The target was a leucine-rich repeat protein from Brachyspira.

Target sequence: MKLPNNLETIPDSMLESCGSINTITIPASVKKIENSVFFYCKNFENIRFLNGNLQSMTVGKDIFAGCPLKNVYIPKNSSASDEEWRNTLGIKSTVKIIRE

Starting minibinder: DREKKFIERRAKNALKFAKEFLKTGGDEDEYAELFLQAFKEAIKDLKPGFAADLYEKLADRLEREARSIKEKKAAEFLKKLKEVVRKAAEEARQ

This is the structural model for those sequences.
Amino acid sequence: MKLPNNLETIPDSMLESCGSINTITIPASVKKIENSVFFYCKNFENIRFLNGNLQSMTVGKDIFAGCPLKNVYIPKNSSASDEEWRNTLGIKSTVKIIRE
Amino acid sequence: DREKKFIERRAKNALKFAKEFLKTGGDEDEYAELFLQAFKEAIKDLKPGFAADLYEKLADRLEREARSIKEKKAAEFLKKLKEVVRKAAEEARQ
Repeated sequence: MKLPNNLETIPDSMLESCGSINTITIPASVKKIENSVFFYCKNFENIRFLNGNLQSMTVGKDIFAGCPLKNVYIPKNSSASDEEWRNTLGIKSTVKIIRE
Repeated sequence: DREKKFIERRAKNALKFAKEFLKTGGDEDEYAELFLQAFKEAIKDLKPGFAADLYEKLADRLEREARSIKEKKAAEFLKKLKEVVRKAAEEARQ
């Protein structure tokens, strides 16, 4: 599944229960991820962000609830710390943050 | 029931998604296809006949929402979503 390159907001629950999604790439254009976008995506292990400017994004609650998330890929040049990314995304310490 | 609530939630998501489409000025077919694929993913394990019924129920709800919306461009996008969802229902029955 590929998100449109000009998408700015991922609406509340838009990808809820997407059972086959293992990996999704968030286009650099995305500035807002609303609540519960990936709620109950039971195979969702990897998310990749193309925008490394964490301050330009707002992230809702529970976006990964019910997901077996393992890896968050962020741009190597992101100036935000891994802790800042964890706090903004609401992810557990067991989730790896990978700079690429 | 769970099925009715699921359809209602997806129809509400369609309205929010229509607003995003209008705001970004993006490709109508690309946005409509994303909506359809998200619904297909959510029901991918259901038998084709039951899936076809859910597609039809979603399409009917989208049509009702499109009739109740004052903004013409958003209503037109919901009608486009209804059309792609009904085509998926037809394909699931084949």

All structures and outcomes here were computed predictions, and none was confirmed by experiment.

The first mutant changed the binder's glutamate 20 to tyrosine, in helix 1. Glu20 had rested against target Leu7, Glu8 and Thr9, hydrogen bonding to the backbone of the latter two. Next to the starting design, which served as the baseline, the mutant was predicted to bind far worse. Tyr20 touched target Thr9 and bonded to target Glu34, but the backbone bonds vanished, and binder Tyr31 lost contact with target Pro4 and Asn6. The ring was probably too bulky to put a polar group against that backbone.

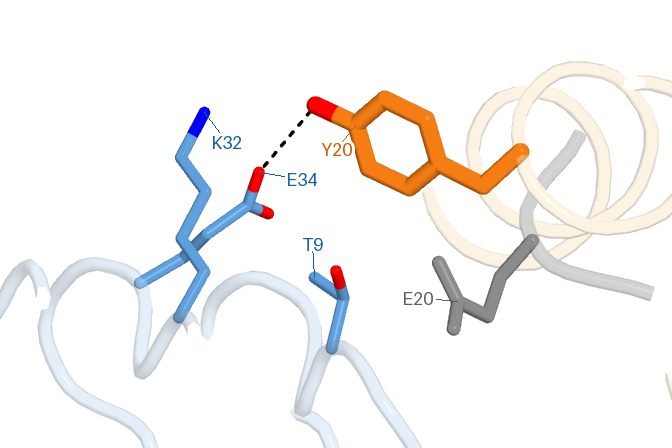
Glutamate 20 (gray) to tyrosine (orange), with target Thr9, Lys32 and Glu34 (blue) and the old binder overlaid on the new pose. The close-ups each come from a single predicted structure, whose polar contacts are dashed; the discussion ignores those that don't recur across predictions.

In the binder loop after helix 2, lysine 44 was changed to arginine. Lys44 had lain against target Gly19 and Ser20. Set against the baseline, the mutant's computed binding was about the same. Arg44 touched only Ser20, and one long, positive side chain apparently served as well as the other. Lysine was retained.

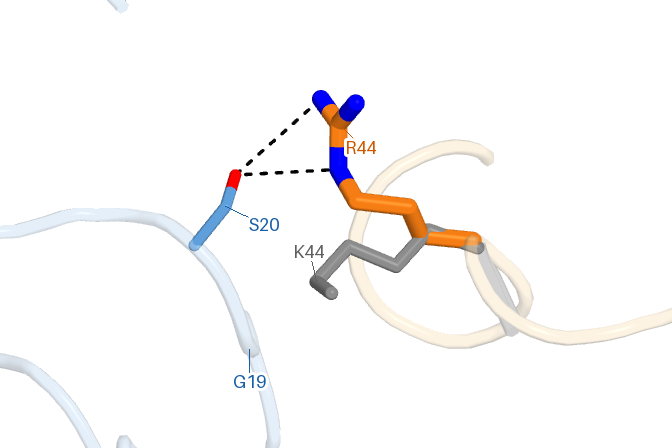
Lysine 44 to arginine, beside target Gly19 and Ser20.

Glutamate 41 to methionine, in helix 2, replaced a residue that touched target Cys18 and hydrogen bonded to target Ser20 through both its backbone and side chain. When this substitution went into the binder, predicted affinity held, and the baseline stayed. Met41 nestled among target Met1, Cys18, Ser20 and Ile21, so added nonpolar contact may have offset the lost hydrogen bonds.

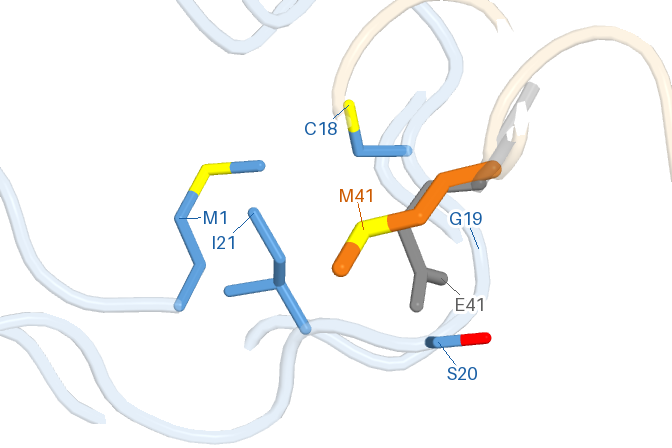
Glutamate 41 to methionine, with target Met1 and Cys18 through Ile21.

Next came glutamate 20 to glutamine, at the helix 1 position bonded to the backbone of target Glu8 and Thr9. Compared with the baseline, this mutant was predicted to bind better. Gln20 preserved those bonds and still leaned on Thr9. A neutral amide of the same length likely kept the fit while removing repulsion from the target's acidic Glu8. This mutant became the baseline.

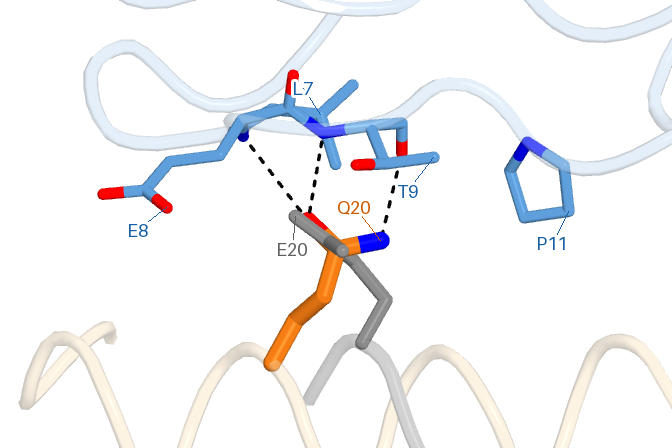
Glutamate 20 to glutamine, with target Leu7, Glu8, Thr9 and Pro11.

One turn earlier in helix 1, lysine 16 was changed to glutamine. In the baseline, Lys16 touched target Pro11 and formed a salt bridge with target Glu34. Against that design, the mutant's modelled binding proved superior. Gln16 stayed on Pro11 without the salt bridge, while binder Phe6 gained contact with target Glu16. Exposed salt bridges often contribute little, but the contacts did not clearly explain the gain. Gln16 was carried forward with Gln20.

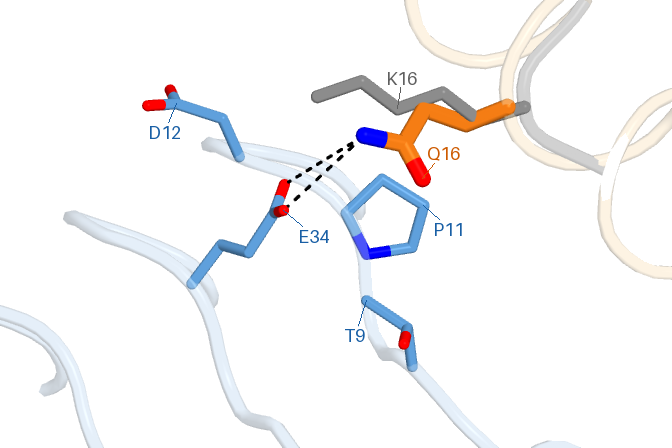
Lysine 16 to glutamine, with target Thr9, Pro11, Asp12 and Glu34.

Three helix 1 substitutions followed together: arginine 10 to glutamate, asparagine 13 to leucine and glutamine 20 to lysine. All three old residues had bonded to target backbone: Arg10 at Met14 and Glu16, Asn13 at Asp12, and Gln20 at Glu8 and Thr9. With these in the binder, predicted affinity fell sharply. The pose shifted, Glu10 made no lasting contact, Leu13 touched target Ser13, and Lys20 paired with target Glu34. The combined loss of backbone bonds was a plausible cause.

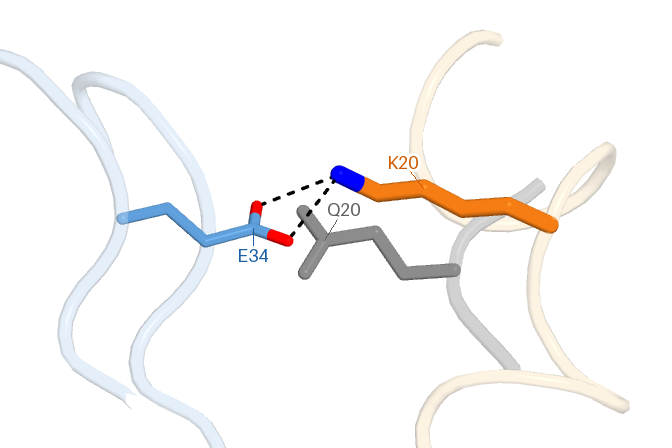
Glutamine 20 to lysine, with target Glu34 and the old binder overlaid on the new pose.

Another mutant combined lysine 23 to arginine in helix 1 with glutamate 41 to aspartate and alanine 42 to glutamine in helix 2. Lys23 had formed a salt bridge with target Glu8, Glu41 had bonded to target Gly19 and Ser20, and Ala42 had only grazed target Glu16 and Ser17. Next to the baseline, the mutant was predicted to bind better. Arg23 and Asp41 kept their predecessors' bonds. Gln42 reached the backbone of target Met14 and Glu16 and touched Cys18, while binder Arg10 moved to the backbone of target Ser13 and a salt bridge with Glu16. The new amide may have filled an underused site, though its share was not isolated here. All three substitutions entered the baseline.

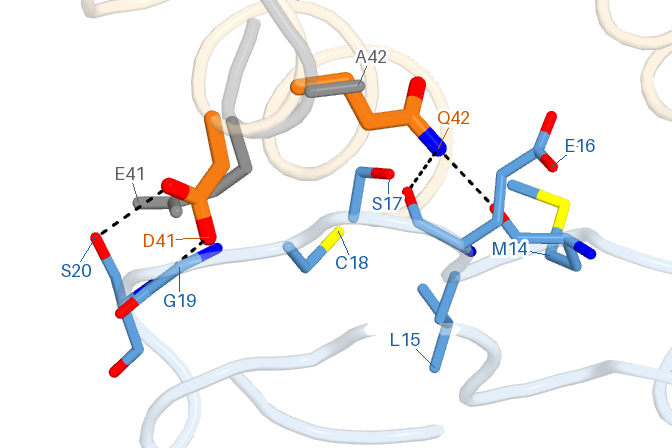
Glutamate 41 to aspartate and alanine 42 to glutamine, along target Met14 through Ser20.

Phenylalanine 6 to glutamate altered a helix 1 residue that only brushed target Glu16. Set against the baseline, its computed binding was far inferior. Glu6 found no stable partner, and binder Arg10 lost its salt bridge to Glu16. A new negative charge may have repelled that target glutamate or diverted Arg10.

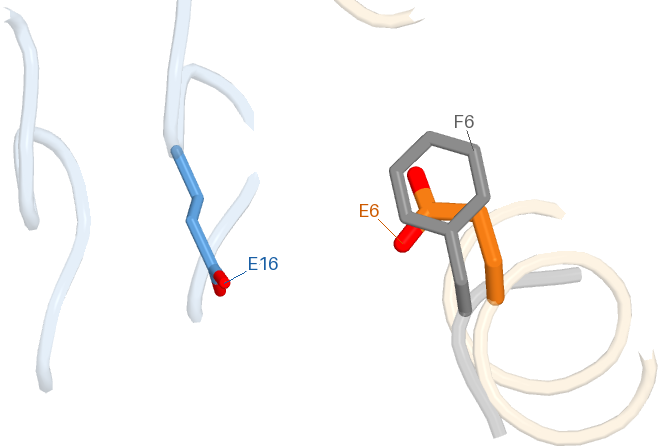
Phenylalanine 6 to glutamate, near target Glu16.

Arginine 10 to lysine and glutamine 20 to leucine, in helix 1, were joined by tyrosine 31 to methionine in helix 2. Arg10 had engaged target Ser13 and Glu16, Gln20 target Glu8 and Thr9, and Tyr31 target Pro4 and Leu7. Once these were introduced, predicted affinity dropped steeply. Lys10 kept arginine's polar bonds, but Leu20 could not bond to the backbone, and Met31 had no persistent contact. The latter two losses seemed the likelier causes.

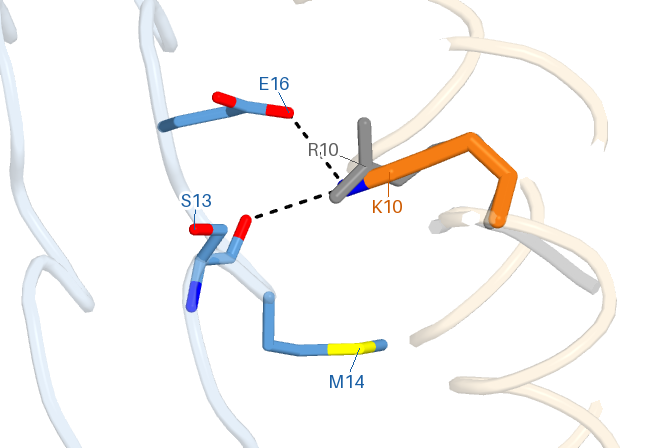
Arginine 10 to lysine, with target Ser13, Met14 and Glu16.

In helix 2, glutamine 37 was changed to serine. Gln37 had scarcely reached target Met1 and Lys2. Beside the baseline, the mutant was predicted to bind about equally well, and it was not kept. Ser37 merely grazed Met1, suggesting that this peripheral position contributed little.

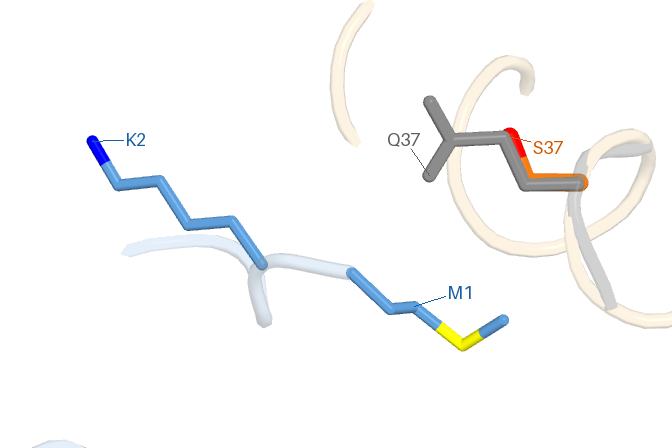
Glutamine 37 to serine, near target Met1 and Lys2.

Glutamine 37 to glutamate put a charge at the same site, on the fringe of target Met1 and Lys2. Against the baseline, modelled binding was essentially indistinguishable. Glu37 settled against Met1, but that contact was apparently worth little, and Gln37 remained.

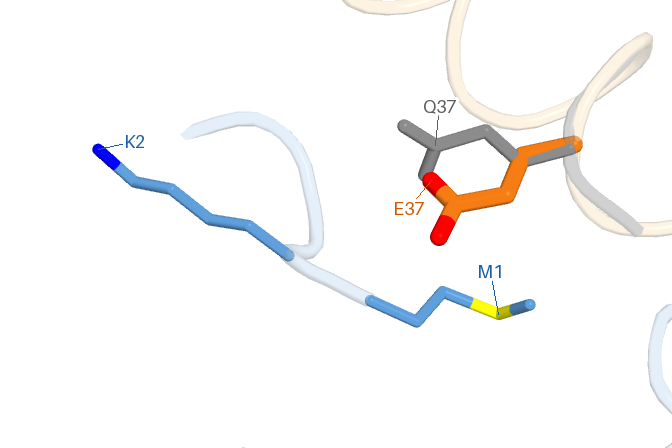
Glutamine 37 to glutamate, near target Met1 and Lys2.

The next mutant carried glycine 26 to glutamate and lysine 44 to alanine, both in loops, plus glutamine 42 to isoleucine in helix 2. Gly26 had skimmed target Asn6, Lys44 had bonded to target Ser20, and Gln42 had held the backbone of target Met14 and Glu16. With these substitutions, computed affinity fell a long way. Glu26 remained marginal, Ala44 lost contact, and Ile42 touched only target Ser17. Binder Arg10 also let go of the target. Isoleucine's lack of a hydrogen bonding side chain plausibly contributed.

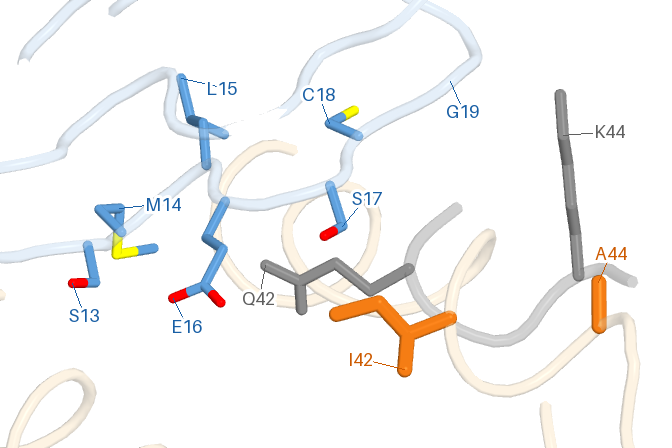
Glutamine 42 to isoleucine and lysine 44 to alanine, along target Ser13 through Gly19.

Glutamine 20 to aspartate in helix 1 came with glutamate 30 to threonine and aspartate 41 to glutamine in helix 2. Gln20 had bonded to target Glu8 and Thr9, Glu30 had touched target Pro4, and Asp41 had bonded to target Gly19 and Ser20. Relative to the baseline, the mutant was predicted to bind worse. The backbone bonds and Pro4 contact survived, but the side chain of target Ser20 lost its bonds to binder positions 41 and 44. That loss, or the return of an acid near target Glu8, may have been responsible.

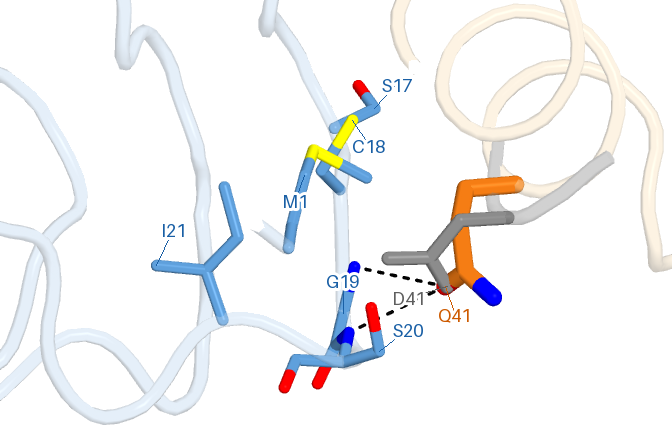
Aspartate 41 to glutamine, with target Met1 and Ser17 through Ile21.

Arginine 10 to tryptophan, glutamine 37 to tyrosine and glutamine 42 to glycine spanned both helices. Arg10 had engaged target Ser13 and Glu16, Gln37 had brushed target Met1 and Lys2, and Gln42 had contacted target Met14, Glu16 and Cys18. Set against the baseline, predicted binding was greatly inferior. Trp10 lay on target Met14 and Tyr37 reached target Met1, Ser20 and Ile21, but Gly42 held nothing. The new aromatic contacts apparently could not replace the lost backbone bonds, and glycine may also have loosened helix 2.

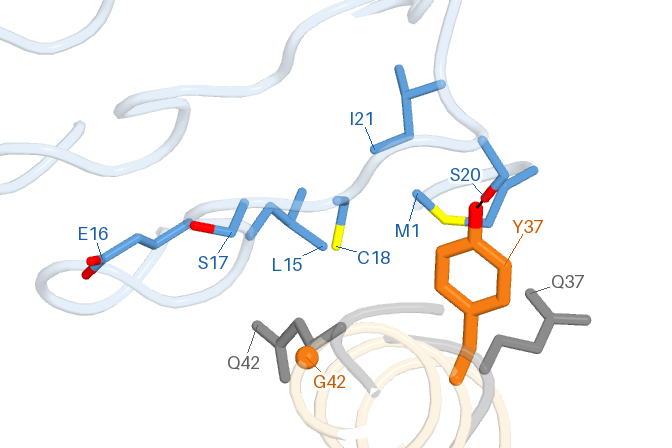
Glutamine 37 to tyrosine and glutamine 42 to glycine, with target Met1, Glu16, Cys18, Ser20 and Ile21.

Arginine 10 to asparagine in helix 1 was combined with tyrosine 31 to isoleucine and aspartate 41 to valine in helix 2. On the target, the old residues had met Ser13 and Glu16, Pro4 and Leu7, and Cys18 through Ser20, respectively. When these went in, modelled affinity fell heavily. Asn10 made no regular contact, Ile31 only grazed target Asn6, and Val41 touched target Cys18 without hydrogen bonding. Lost contacts probably added up, and isoleucine and valine, which branch near the backbone, may have suited the helix less well.

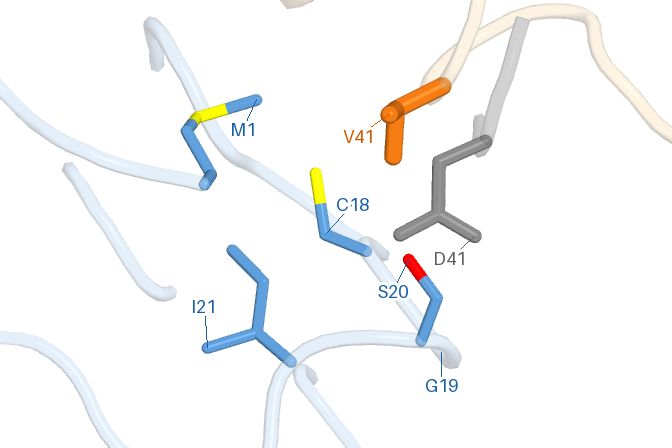
Aspartate 41 to valine, with target Met1 and Cys18 through Ile21.

Asparagine 13 to arginine in helix 1 accompanied tyrosine 31 to methionine and leucine 34 to tyrosine in helix 2. Asn13 had contacted target Asp12 and Met14, Tyr31 target Pro4 and Leu7, and Leu34 target Met1, Leu3 and Pro4. Next to the baseline, the mutant was expected to bind far worse. Arg13 added a salt bridge with target Asp12 and Tyr34 reached target Leu15, while Met31 lost target Leu7. The contacts did not readily explain so large a drop, though crowding or loss of the Tyr31 ring was possible.

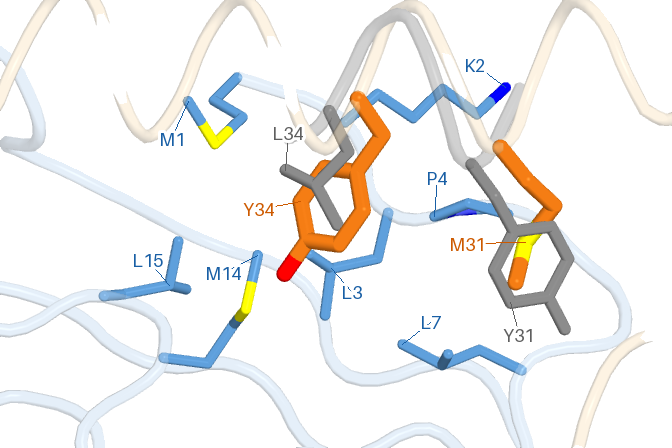
Leucine 34 to tyrosine and tyrosine 31 to methionine, with target Met1, Leu3, Pro4, Leu7 and Leu15.

Glutamine 42 to asparagine shortened the helix 2 side chain that bonded to the backbone of target Met14 and Glu16 and touched Cys18. Against the baseline, computed binding was far inferior. Asn42 kept only the Glu16 bond. Binder Arg10 lost its salt bridge, and binder Lys44 its bond to target Ser20. Since the amide group was unchanged, glutamine's extra reach seemed to be what mattered.

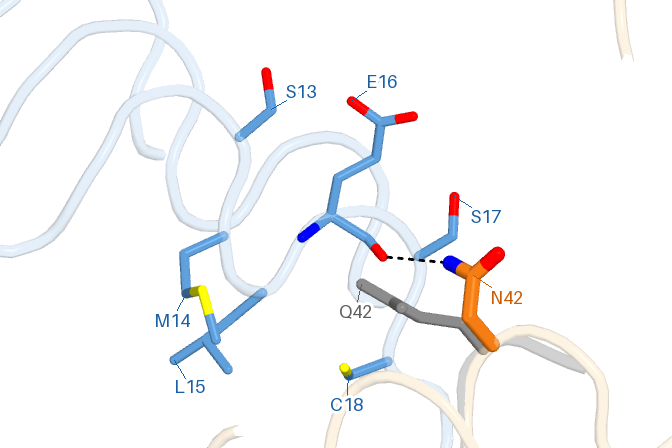
Glutamine 42 to asparagine, along target Ser13 through Cys18.

Glutamine 20 to tyrosine in helix 1 was tried with glutamine 37 to tyrosine and aspartate 41 to lysine in helix 2. Gln20 had bonded to target Glu8 and Thr9, Gln37 had skirted target Met1 and Lys2, and Asp41 had bonded to target Gly19 and Ser20. With these in place, predicted affinity plunged. The complex could not be modelled reliably, so no new contacts could be assigned. Tyrosine at position 20 had already been costly alone and was a likely contributor.

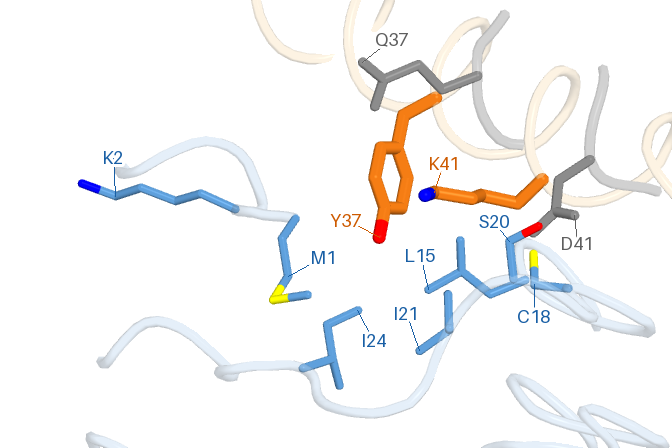
Aspartate 41 to lysine and glutamine 37 to tyrosine, with target Met1, Lys2, Cys18, Ser20 and Ile21.

Arginine 10 to serine trimmed the helix 1 residue that bonded to the backbone of target Ser13 and paired with target Glu16. Compared with the baseline, the mutant was predicted to bind about equally well, and Arg10 stayed. Ser10 had no lasting contact, but binder Arg9, Asn13 and Tyr31 gained interactions with target Ser13, Pro11 and Leu7, respectively. These may have compensated, which suggested that losing Arg10 did not by itself explain the earlier drops.

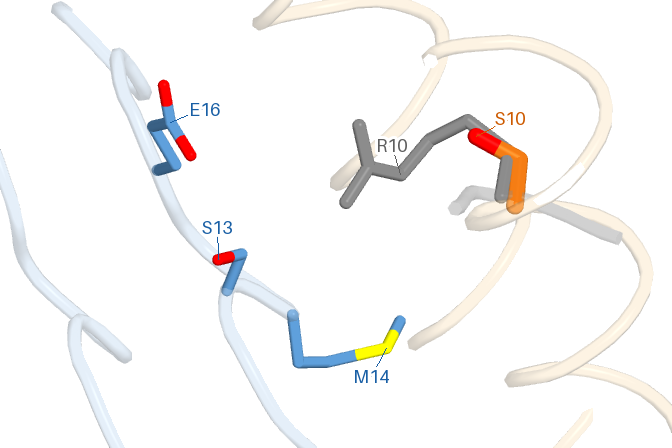
Arginine 10 to serine, with target Ser13, Met14 and Glu16.

The best design overall carried lysine 16 to glutamine, glutamate 20 to glutamine, lysine 23 to arginine, glutamate 41 to aspartate and alanine 42 to glutamine. It was predicted to bind far better than the start, with a confidently modelled interface.

Final sequence: DREKKFIERRAKNALQFAKQFLRTGGDEDEYAELFLQAFKDQIKDLKPGFAADLYEKLADRLEREARSIKEKKAAEFLKKLKEVVRKAAEEARQ

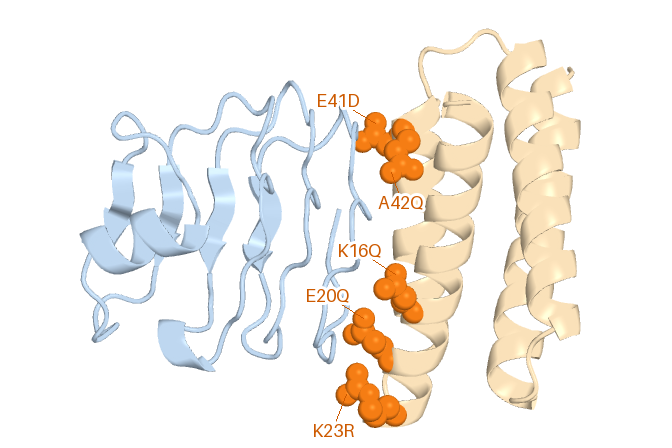
The final complex, with the target pale blue, the binder pale orange and the side chains that differ from the start as orange spheres.

The predictions favored a binder whose polar side chains bonded to the backbone of the target's N-terminal loops. The clearest cases were glutamine at binder position 20, facing target Glu8 and Thr9, and glutamine at 42, long enough to reach both target Met14 and Glu16. Glutamine also outperformed lysine at binder position 16. Binder Asp41 held target Gly19 and Ser20, although methionine had matched glutamate there, and a positive residue at 23 paired with target Glu8. Nonpolar contact came from binder Phe17, Tyr31, Leu34 and Phe35, covering target Met1, Leu3, Pro4, Leu7, Pro11 and Met14. Every mutant lacking Tyr31 fared far worse, though each carried other substitutions.

The predictions tolerated serine at binder position 10, serine or glutamate at 37, and arginine at 44. They disfavored tyrosine or an acid at 20, glutamate at 6 near target Glu16, and a shorter side chain at 42, where nonpolar isoleucine also appeared in a much poorer combination. Extra contacts or salt bridges alone did not reliably raise predicted affinity.